User: A methionine on one helix of my target, a PhoU domain-containing protein from Gemmataceae, lies amid the site for an antibody Fv design.

Target: MDEIAELRDALDRLHAAMDDLVVRGVRAAGSAHLARLTSLRDEFRTAGAEHLAEKLTTLVDAVQAGERSAAGALMRAVTTFRLFDRMLTLEVARGVLAPPPPAPEFGDEDAHEEDA

Starting Fv: VH: QVQLVESGGGVVQPGRSLRLSCAASGFIFIFHYMHWVRQTTGKGLEWVAIIGFFGDEKYYADSVKGRLTISRDNSKNTLYLQMNSLRVEDTALYYCARAKYVSGGSYAVFGIWGQGTMVTVSS VL: DIQMTQSPSTLSASVGDRVTITCRASQSISSYLAWYQQKPGKAPNLLIYKASTLQSGVPSRFSGSGSGTEFTLTISSLQPDDFATYYCQQFDSGPTFGQGTRVEIK

Modelled complex:
């Protein structure tokens, strides 16, 4: 159904919410902004993006407590967002492509590792 | 709804190779670390291997290093276990399992299991 | 490797009994322990993780306790559906399982 589309939309909303914190500064976040981030965190936890949800919890807690660590928590949340944004982008691309062809016969399963 | 279905088991002679597959459905496959776990009457449950989201992070039990290779194809929602140089001791029911993330960064809890595929290594 | 030892190996109990299964680790694993239930012919099913946290959908008669090297799984009032083998599993390092405890209902 539209689970992927809903998650794409949620990631876009999260991106906008985090950009707003970057522009305004983490200390300018109000209770409505924090409630929005918490709601997004819950959407991602339900969808299985548990690592992203953990980073958003850390961010929200740090901002609520007025901690100096809030800026670092925001940076880590942005980094984790980019990971899940990439994952979902690949999932969407899988959904719009033709069914995969039969596997090639000749060692084309070359193991290009994505080791850093 | 969430489903893991293993296939590719069979009876093989020692020294031969076998490739197991696990078809995943009902969840976003790339969001999850995946495992292989095997079970025998002699050794009970034994963890075999884990693979990360993109297939580049892999870890193996010492008993299978160098012989078994875990891989995944995120475009097909499929997990694989390539089994080479099979030994009688590799005879087991092989399960595919989806990791449960546990706070503190652990993916080593087995949240969802498939039904298993039987591998018998005998002469 | 961290060795996990369960006791007893087999346990017979009546419906309504309180059942306790013990799991011992060869070294401290903090609270990094999970419990699984496996019924005959079925895959294992996660019951408890992080020693005491009940997995969603698991009946409240199941509970877990312990830390360090000693852990227990308790079934407060055994039901006919609880006939199964129970496994502990540490996840402080490369995962290892206990040998299992088979619960027989009499």
């Amino acid at each position: 159904m539209d689970e992927i589309a809903e998650l794409r939309d949620a990631l876009d909303r999260l991106h906008a919410a985090m950009d707003d914190l970057v522009v305004r500064g983490v200390r300018a976040a109000g209770s409505a902004h924090l409630a929005r981030l918490t709601s997004l965190r819950d959407e991602f936890r339900t969808a299985g993006a548990e690592h992203l949800a953990e980073k958003l919890t850390t961010l929200v807690d740090a901002v609520q407590a007025g901690e100096r660590s809030a800026a670092g928590a925001l940076m880590r949340a942005v980094t984790t967002f980019r990971l899940f944004d990439r994952m979902l982008t690949l999932e969407v691309a899988r959904g719009v492509l033709a069914p995969p062809p039969p596997a090639p016969e000749f060692g084309d399963e070359d193991a290009h590792e994505e080791d850093a | 709804q969430v489903q893991l279905v293993e296939s590719g088991g069979g009876v093989v002679q020692p020294g031969r190779s076998l490739r197991l597959s696990c078809a995943a459905s009902g969840f976003i496959f790339i969001f999850h670390y995946m495992h292989w776990v095997r079970q025998t009457t002699g050794k009970g449950l034994e963890w075999v291997a884990i693979i990360g989201f993109f297939g580049d992070e892999k870890y193996y039990a010492d008993s299978v290093k160098g012989r078994l290779t875990i891989s995944r194809d995120n475009s097909k929602n499929t997990l694989y276990l390539q089994m080479n140089s099979l030994r009688v001791e590799d005879t087991a029911l092989y399960y595919c399992a989806r990791a449960k993330y546990v706070s503190g960064g652990s993916y080593a809890v087995f949240g969802i299991w498939g039904q298993g595929t039987m591998v018998t290594v005998s002469s | 490797d961290i060795q996990m030892t369960q006791s007893p190996s087999t346990l017979s109990a009546s419906v309504g009994d309180r059942v306790t299964i013990t799991c011992r680790a060869s070294q401290s694993i903090s609270s990094y322990l999970a419990w699984y239930q496996q019924k005959p012919g079925k895959a294992p099913n996660l019951l408890i993780y992080k020693a005491s946290t009940l997995q969603s959908g698991v009946p409240s008669r199941f509970s877990g306790s312990g830390s360090g090297t000693e852990f227990t799984l308790t079934i407060s009032s055994l039901q006919p559906d609880d006939f199964a083998t129970y496994y502990c599993q540490q996840f402080d390092s490369g995962p290892t399982f206990g040998q299992g405890t088979r619960v027989e209902i009499k």

How do they meet?

Model: All structures and binding effects described here are computed predictions, not laboratory measurements. Numbering runs sequentially along each chain.

That methionine, target M87, is surrounded by VH I30 and F31 of CDR-H1 and VH F53 and F54 of CDR-H2. In CDR-H3, VH Y101 meets the acidic target residues E50 and E54.

User: What happens with VH F54Q and G104K?

Model: This mutant scores below the start. VH F54 originally covers target L83, R86, M87 and L90, while VH G104 grazes target E54. No reliable pose emerges afterward. Polar glutamine may suit that largely hydrophobic patch poorly, though the lysine could also contribute.

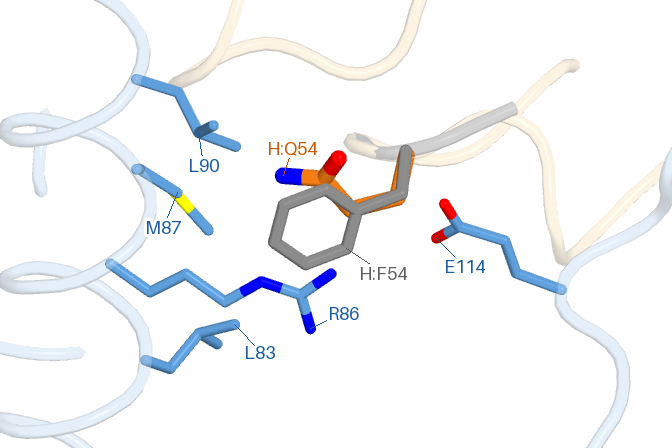
VH F54Q overlaid on the earlier pose, with the old side chain gray, the new orange, and target residues including L83, R86, M87 and L90 blue. In every panel, a dashed line is a polar contact in that particular model; the description keeps to bonds found in a majority of the models.

User: And VH F53Y with F54L?

Model: The pair is predicted to be tolerated, scoring level with the start, which stays in place. The pose shifts, and both residues keep only target M87. VH I28 loses target I4 and E91, but VH I30 gains target E91 and VH F31 gains target L7 and A47, perhaps compensating.

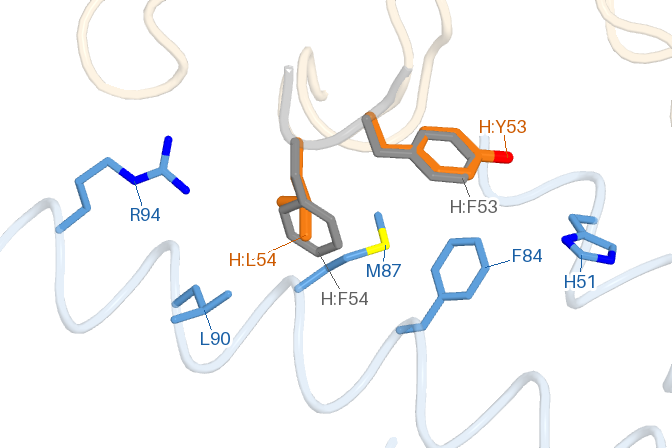
VH F53Y and F54L near target H51, F84, M87 and L90, with the old binder overlaid on the new pose.

User: What about VH H32T and Y101R?

Model: They are predicted to be damaging. VH H32 only skims target G48, but VH Y101 rests against target E50 and E54, with a backbone hydrogen bond to the former and another hydrogen bond to the latter. The mutant's placement is uncertain, so arginine's complementary charge brings no evident benefit.

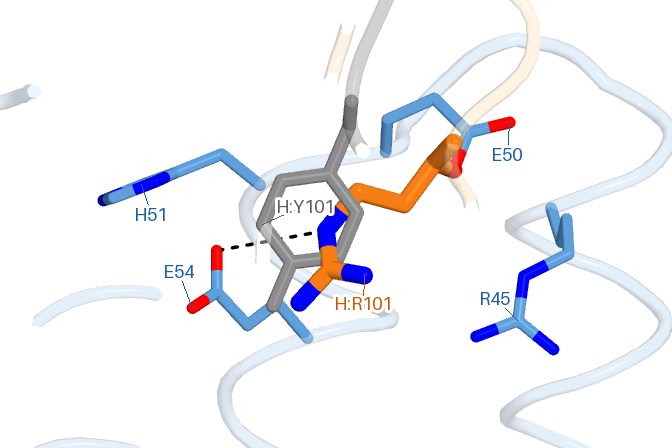
VH Y101R near target E50, H51 and E54.

User: VH F53P with Y107R?

Model: It scores below the start. VH F53 lies against target L83 and M87, and VH Y107 in CDR-H3 brushes target H51. The new contacts are unresolved, but proline removes an aromatic ring and may distort CDR-H2.

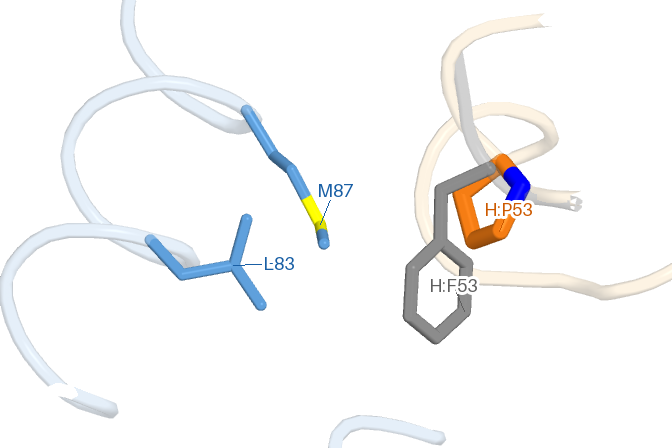
VH F53P on the earlier pose, beside target L83 and M87.

User: Suppose VH F54Q comes with H32L.

Model: That is predicted to be damaging too. It replaces the VH F54 ring over target M87 and the histidine bordering target G48, leaving no dependable pose. Both glutamine mutants lose ground, which casts suspicion on that change without isolating it.

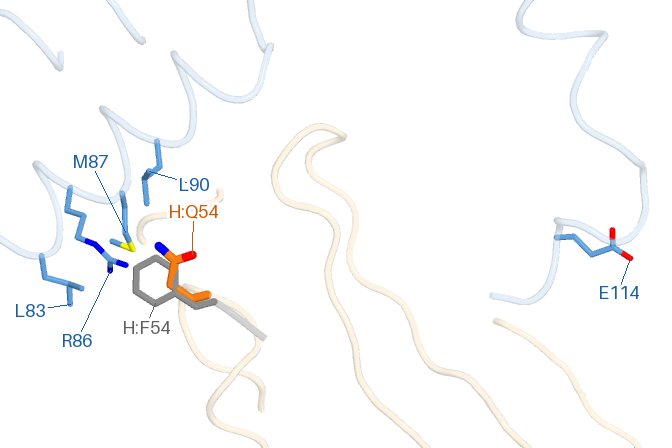
VH F54Q facing target L83, R86, M87 and L90.

User: How do VH F53D and Y101L fare?

Model: Together they score below the start. The new arrangement is unclear. Aspartate would put charge against hydrophobic target L83 and M87, while leucine's side chain cannot hydrogen-bond to target E54, so either could be responsible.

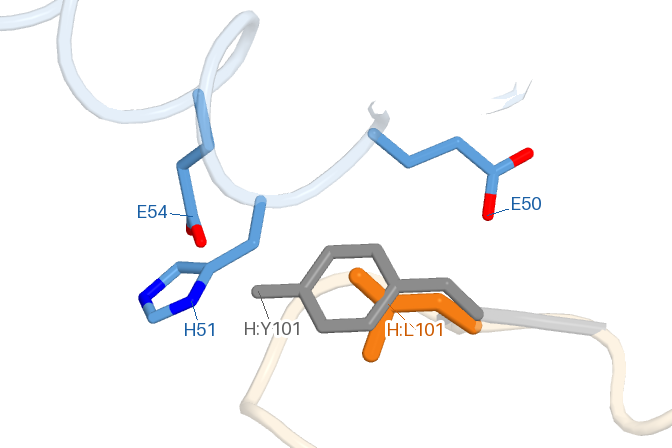
VH Y101L on the earlier pose, beside target E50, H51 and E54.

User: VH I28V and S103E?

Model: These changes are predicted to be damaging. VH I28 touches target I4 and E91, and VH S103 just reaches target E54. Valine may fall short, or glutamate may repel target E54, but no trustworthy pose tests either idea.

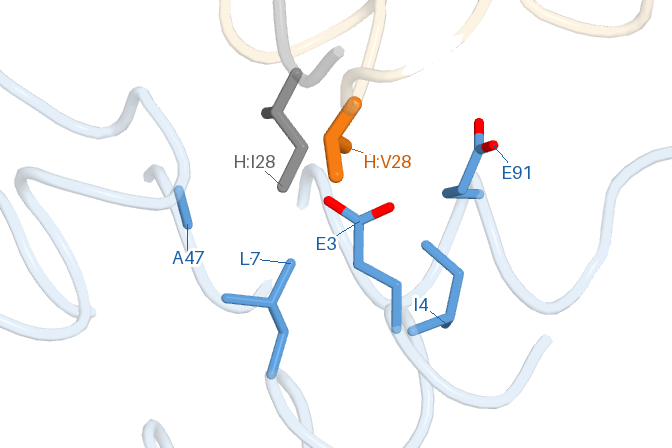
VH I28V near target I4, L7 and E91.

User: What if VH F54L is paired with D56N?

Model: The mutant scores below the start, and its pose is unsettled. VH D56 has no regular target partner, so losing the VH F54 ring from the target M87 patch is a plausible cause. However, leucine is tolerated alongside VH F53Y, so context seems to matter.

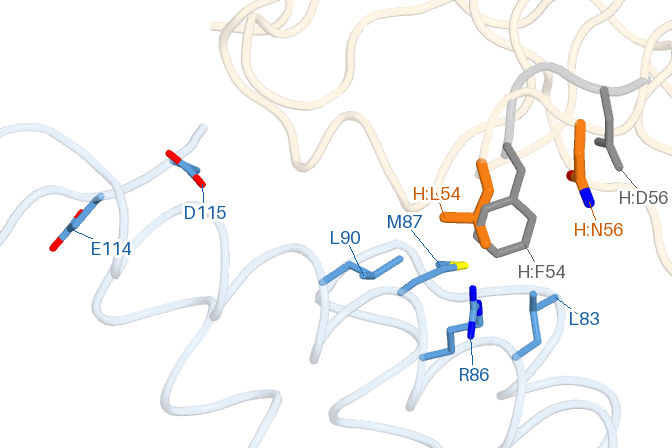
VH F54L and D56N near target L83, R86, M87 and L90.

User: And VH F53Y with VL D92S?

Model: This is predicted to be advantageous and becomes the best design so far, so both changes carry forward. Tyrosine preserves the ring's packing against target L83 and M87. The pose shifts, and VH F31 additionally reaches target A47 and L88. VL position 92, in CDR-L3, makes no lasting contact before or after. Fuller hydrophobic packing may explain the gain, but neither change alone earns the credit.

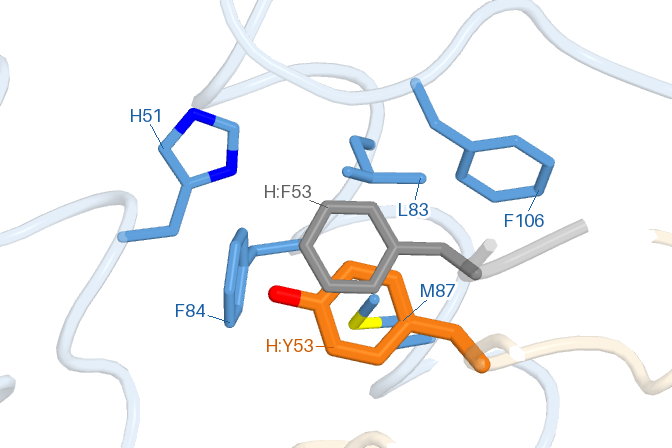
VH F53Y among target H51, L83, F84 and M87.

User: What about reverting with VH Y53F and adding VL P95L?

Model: That scores below the best design so far. VH Y53 sits against target L83 and M87, whereas VL P95 has no stable contact. The mutant cannot be placed reliably; the missing hydroxyl or a reshaped CDR-L3 could matter.

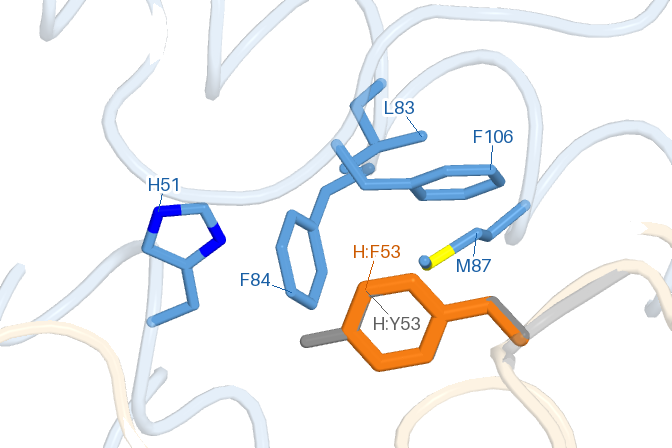
VH Y53F on the earlier pose, near target H51, L83 and M87.

User: VH D56S plus Y101H?

Model: The combination is predicted to be severely damaging. VH D56 lacks a consistent partner, but VH Y101 now lies along target E50, H51 and E54 with its hydrogen bonds intact. The smaller histidine may not reproduce that fit, although its contacts are undetermined.

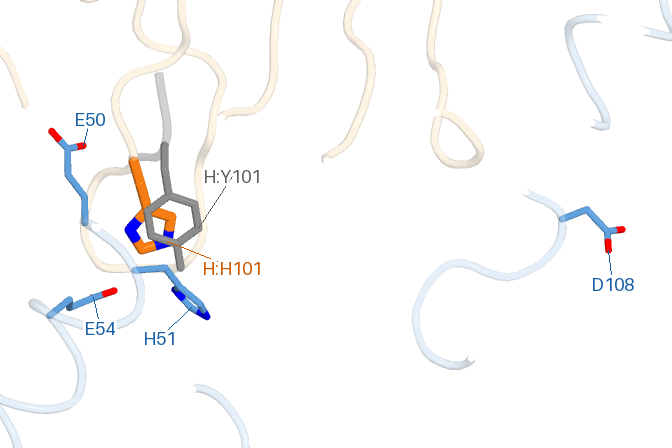
VH Y101H beside target E50, H51 and E54.

User: How about VH E57M and G104A?

Model: They score far below the best design so far. VH E57 does not steadily engage the target, VH G104 only grazes target E54, and no clear pose follows. Contacts don't explain the drop; CDR-H3 might need glycine's flexibility.

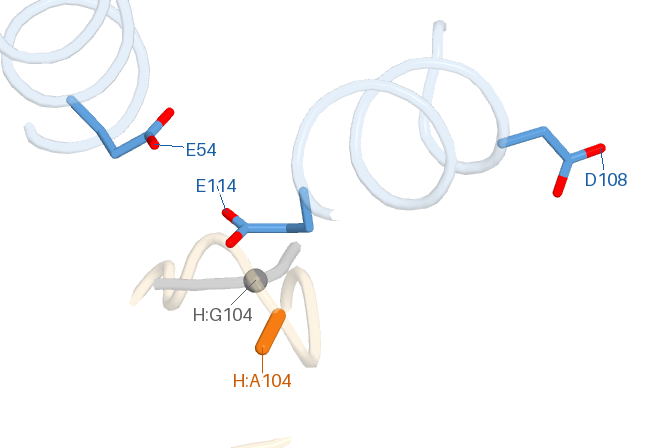
VH G104A near target E54.

User: VH Y33F with D56Y?

Model: This mutant is predicted to be strongly damaging. Neither original residue holds a persistent target contact, and the new pose is uncertain, leaving the loss unexplained.

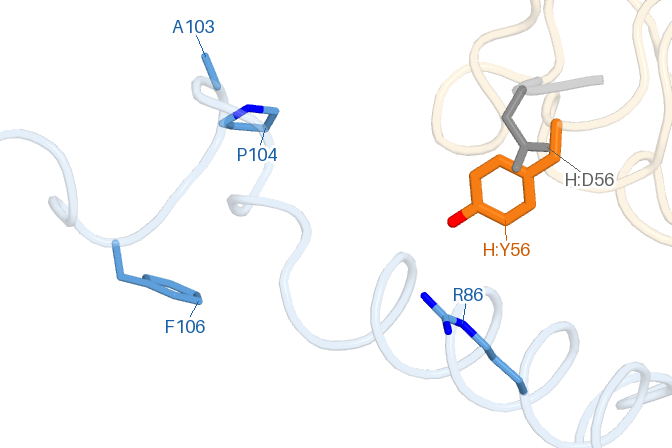
VH D56Y with target R86, P104 and F106.

User: What do VH I50T and Y107L do?

Model: The mutant scores far above the best design so far and replaces it. VH Y107 by now hydrogen-bonds to target H51, whereas leucine makes no sustained contact. In the shifted pose, VH Y53 bonds to that histidine instead, while VH F31 gives up target A47, G48 and L88. VH position 50 has no regular contact either way. The exchange of hydrogen-bond partners may seat the binder better, but the two changes cannot be separated.

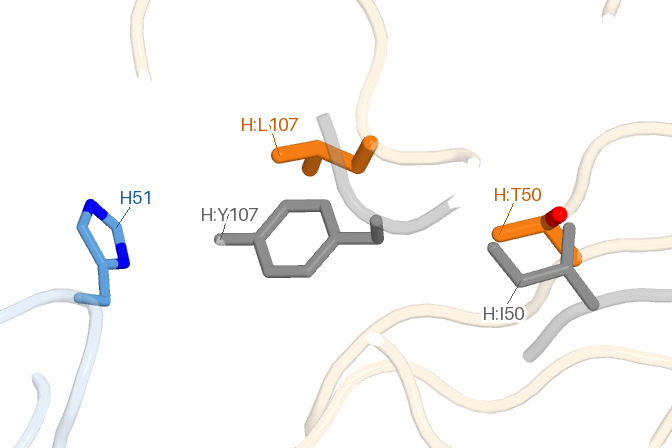
VH I50T and Y107L, with target H51.

User: And VH I30F with H32S?

Model: They are predicted to be highly damaging. VH I30 fits against target M87 and L90, and VH H32 now rests on target G48. Phenylalanine may crowd the helix and serine may leave a gap, though there is no credible pose to check.

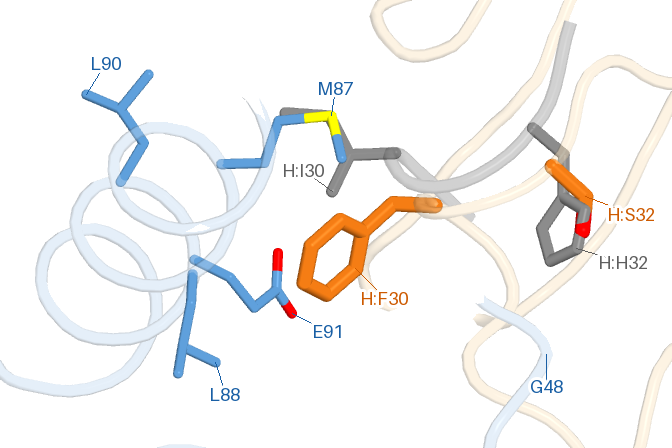
VH I30F and H32S near target G48, M87 and L90.

User: VH Y53S and S103R?

Model: These score far below the best design so far. VH Y53 links target H51 with the L83 and M87 patch, and VH S103 now nestles against target E54. The resulting geometry is unresolved, but serine is probably too short for tyrosine's double role, and arginine may be too bulky.

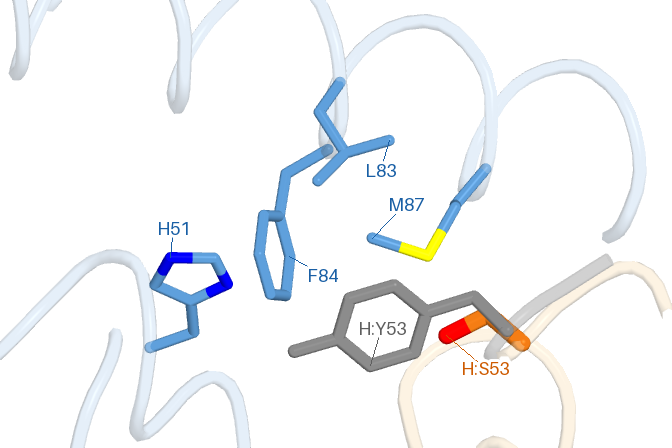
VH Y53S on the earlier pose, near target H51, L83 and M87.

User: What about VH Y59K with VL G94S?

Model: The pair is predicted to be advantageous, and both changes are kept. Neither position, in CDR-H2 and CDR-L3 respectively, consistently touches the target before or after, so contacts offer no explanation.

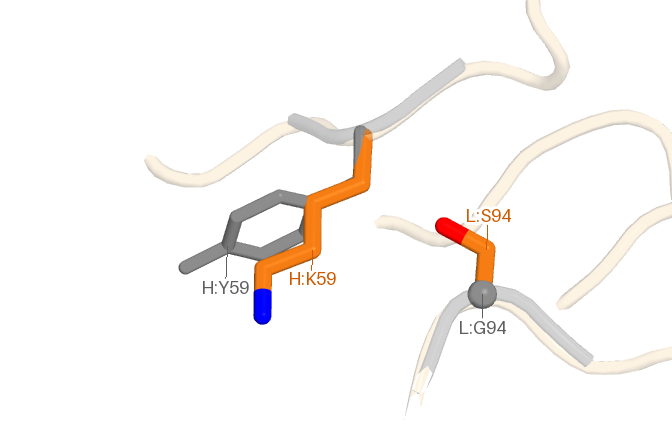
VH Y59K and VL G94S, with no target residue close enough to draw.

User: Which design is best overall?

Model: That latest mutant, which scores far above the start and has a confidently predicted interface. It carries VH I50T, F53Y, Y59K and Y107L, plus VL D92S and G94S.

Its sequence: VH: QVQLVESGGGVVQPGRSLRLSCAASGFIFIFHYMHWVRQTTGKGLEWVATIGYFGDEKKYADSVKGRLTISRDNSKNTLYLQMNSLRVEDTALYYCARAKYVSGGSLAVFGIWGQGTMVTVSS VL: DIQMTQSPSTLSASVGDRVTITCRASQSISSYLAWYQQKPGKAPNLLIYKASTLQSGVPSRFSGSGSGTEFTLTISSLQPDDFATYYCQQFSSSPTFGQGTRVEIK

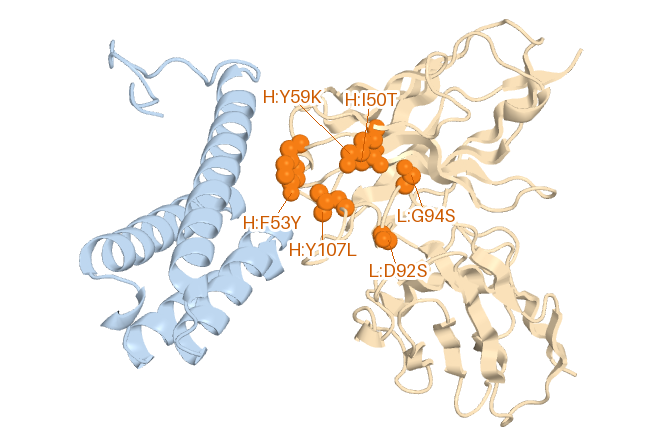
The final complex, with the target pale blue, the binder pale orange and side chains differing from the start as orange spheres.

User: So what does this target want from a binder?

Model: The predictions favor hydrophobic side chains around target M87. Besides touching it, VH I30 reaches target L90, VH F31 meets target L7, A49 and F84, and VH F54 covers target L83, R86 and L90. At VH 53 they favor tyrosine, combining ring packing with a hydrogen bond to target H51.

Along the polar edge, VH Y101 lies against target E50, H51 and E54 and keeps its backbone hydrogen bond, while VH K100 forms a salt bridge with target E50. Elsewhere, VH I28 meets target E91, VH H32 meets target G48, and framework VH S75 has a backbone hydrogen bond with target R94.

Because changes come in pairs, single-position lessons remain inferences. The predictions disfavor mutants with proline, aspartate or serine at VH 53, glutamine at VH 54, extra bulk at VH 30 or 104, or replacements for VH Y101. New positive charges in CDR-H3 also appear only in lower-scoring mutants despite the nearby target glutamates, suggesting that fit matters more there than charge alone.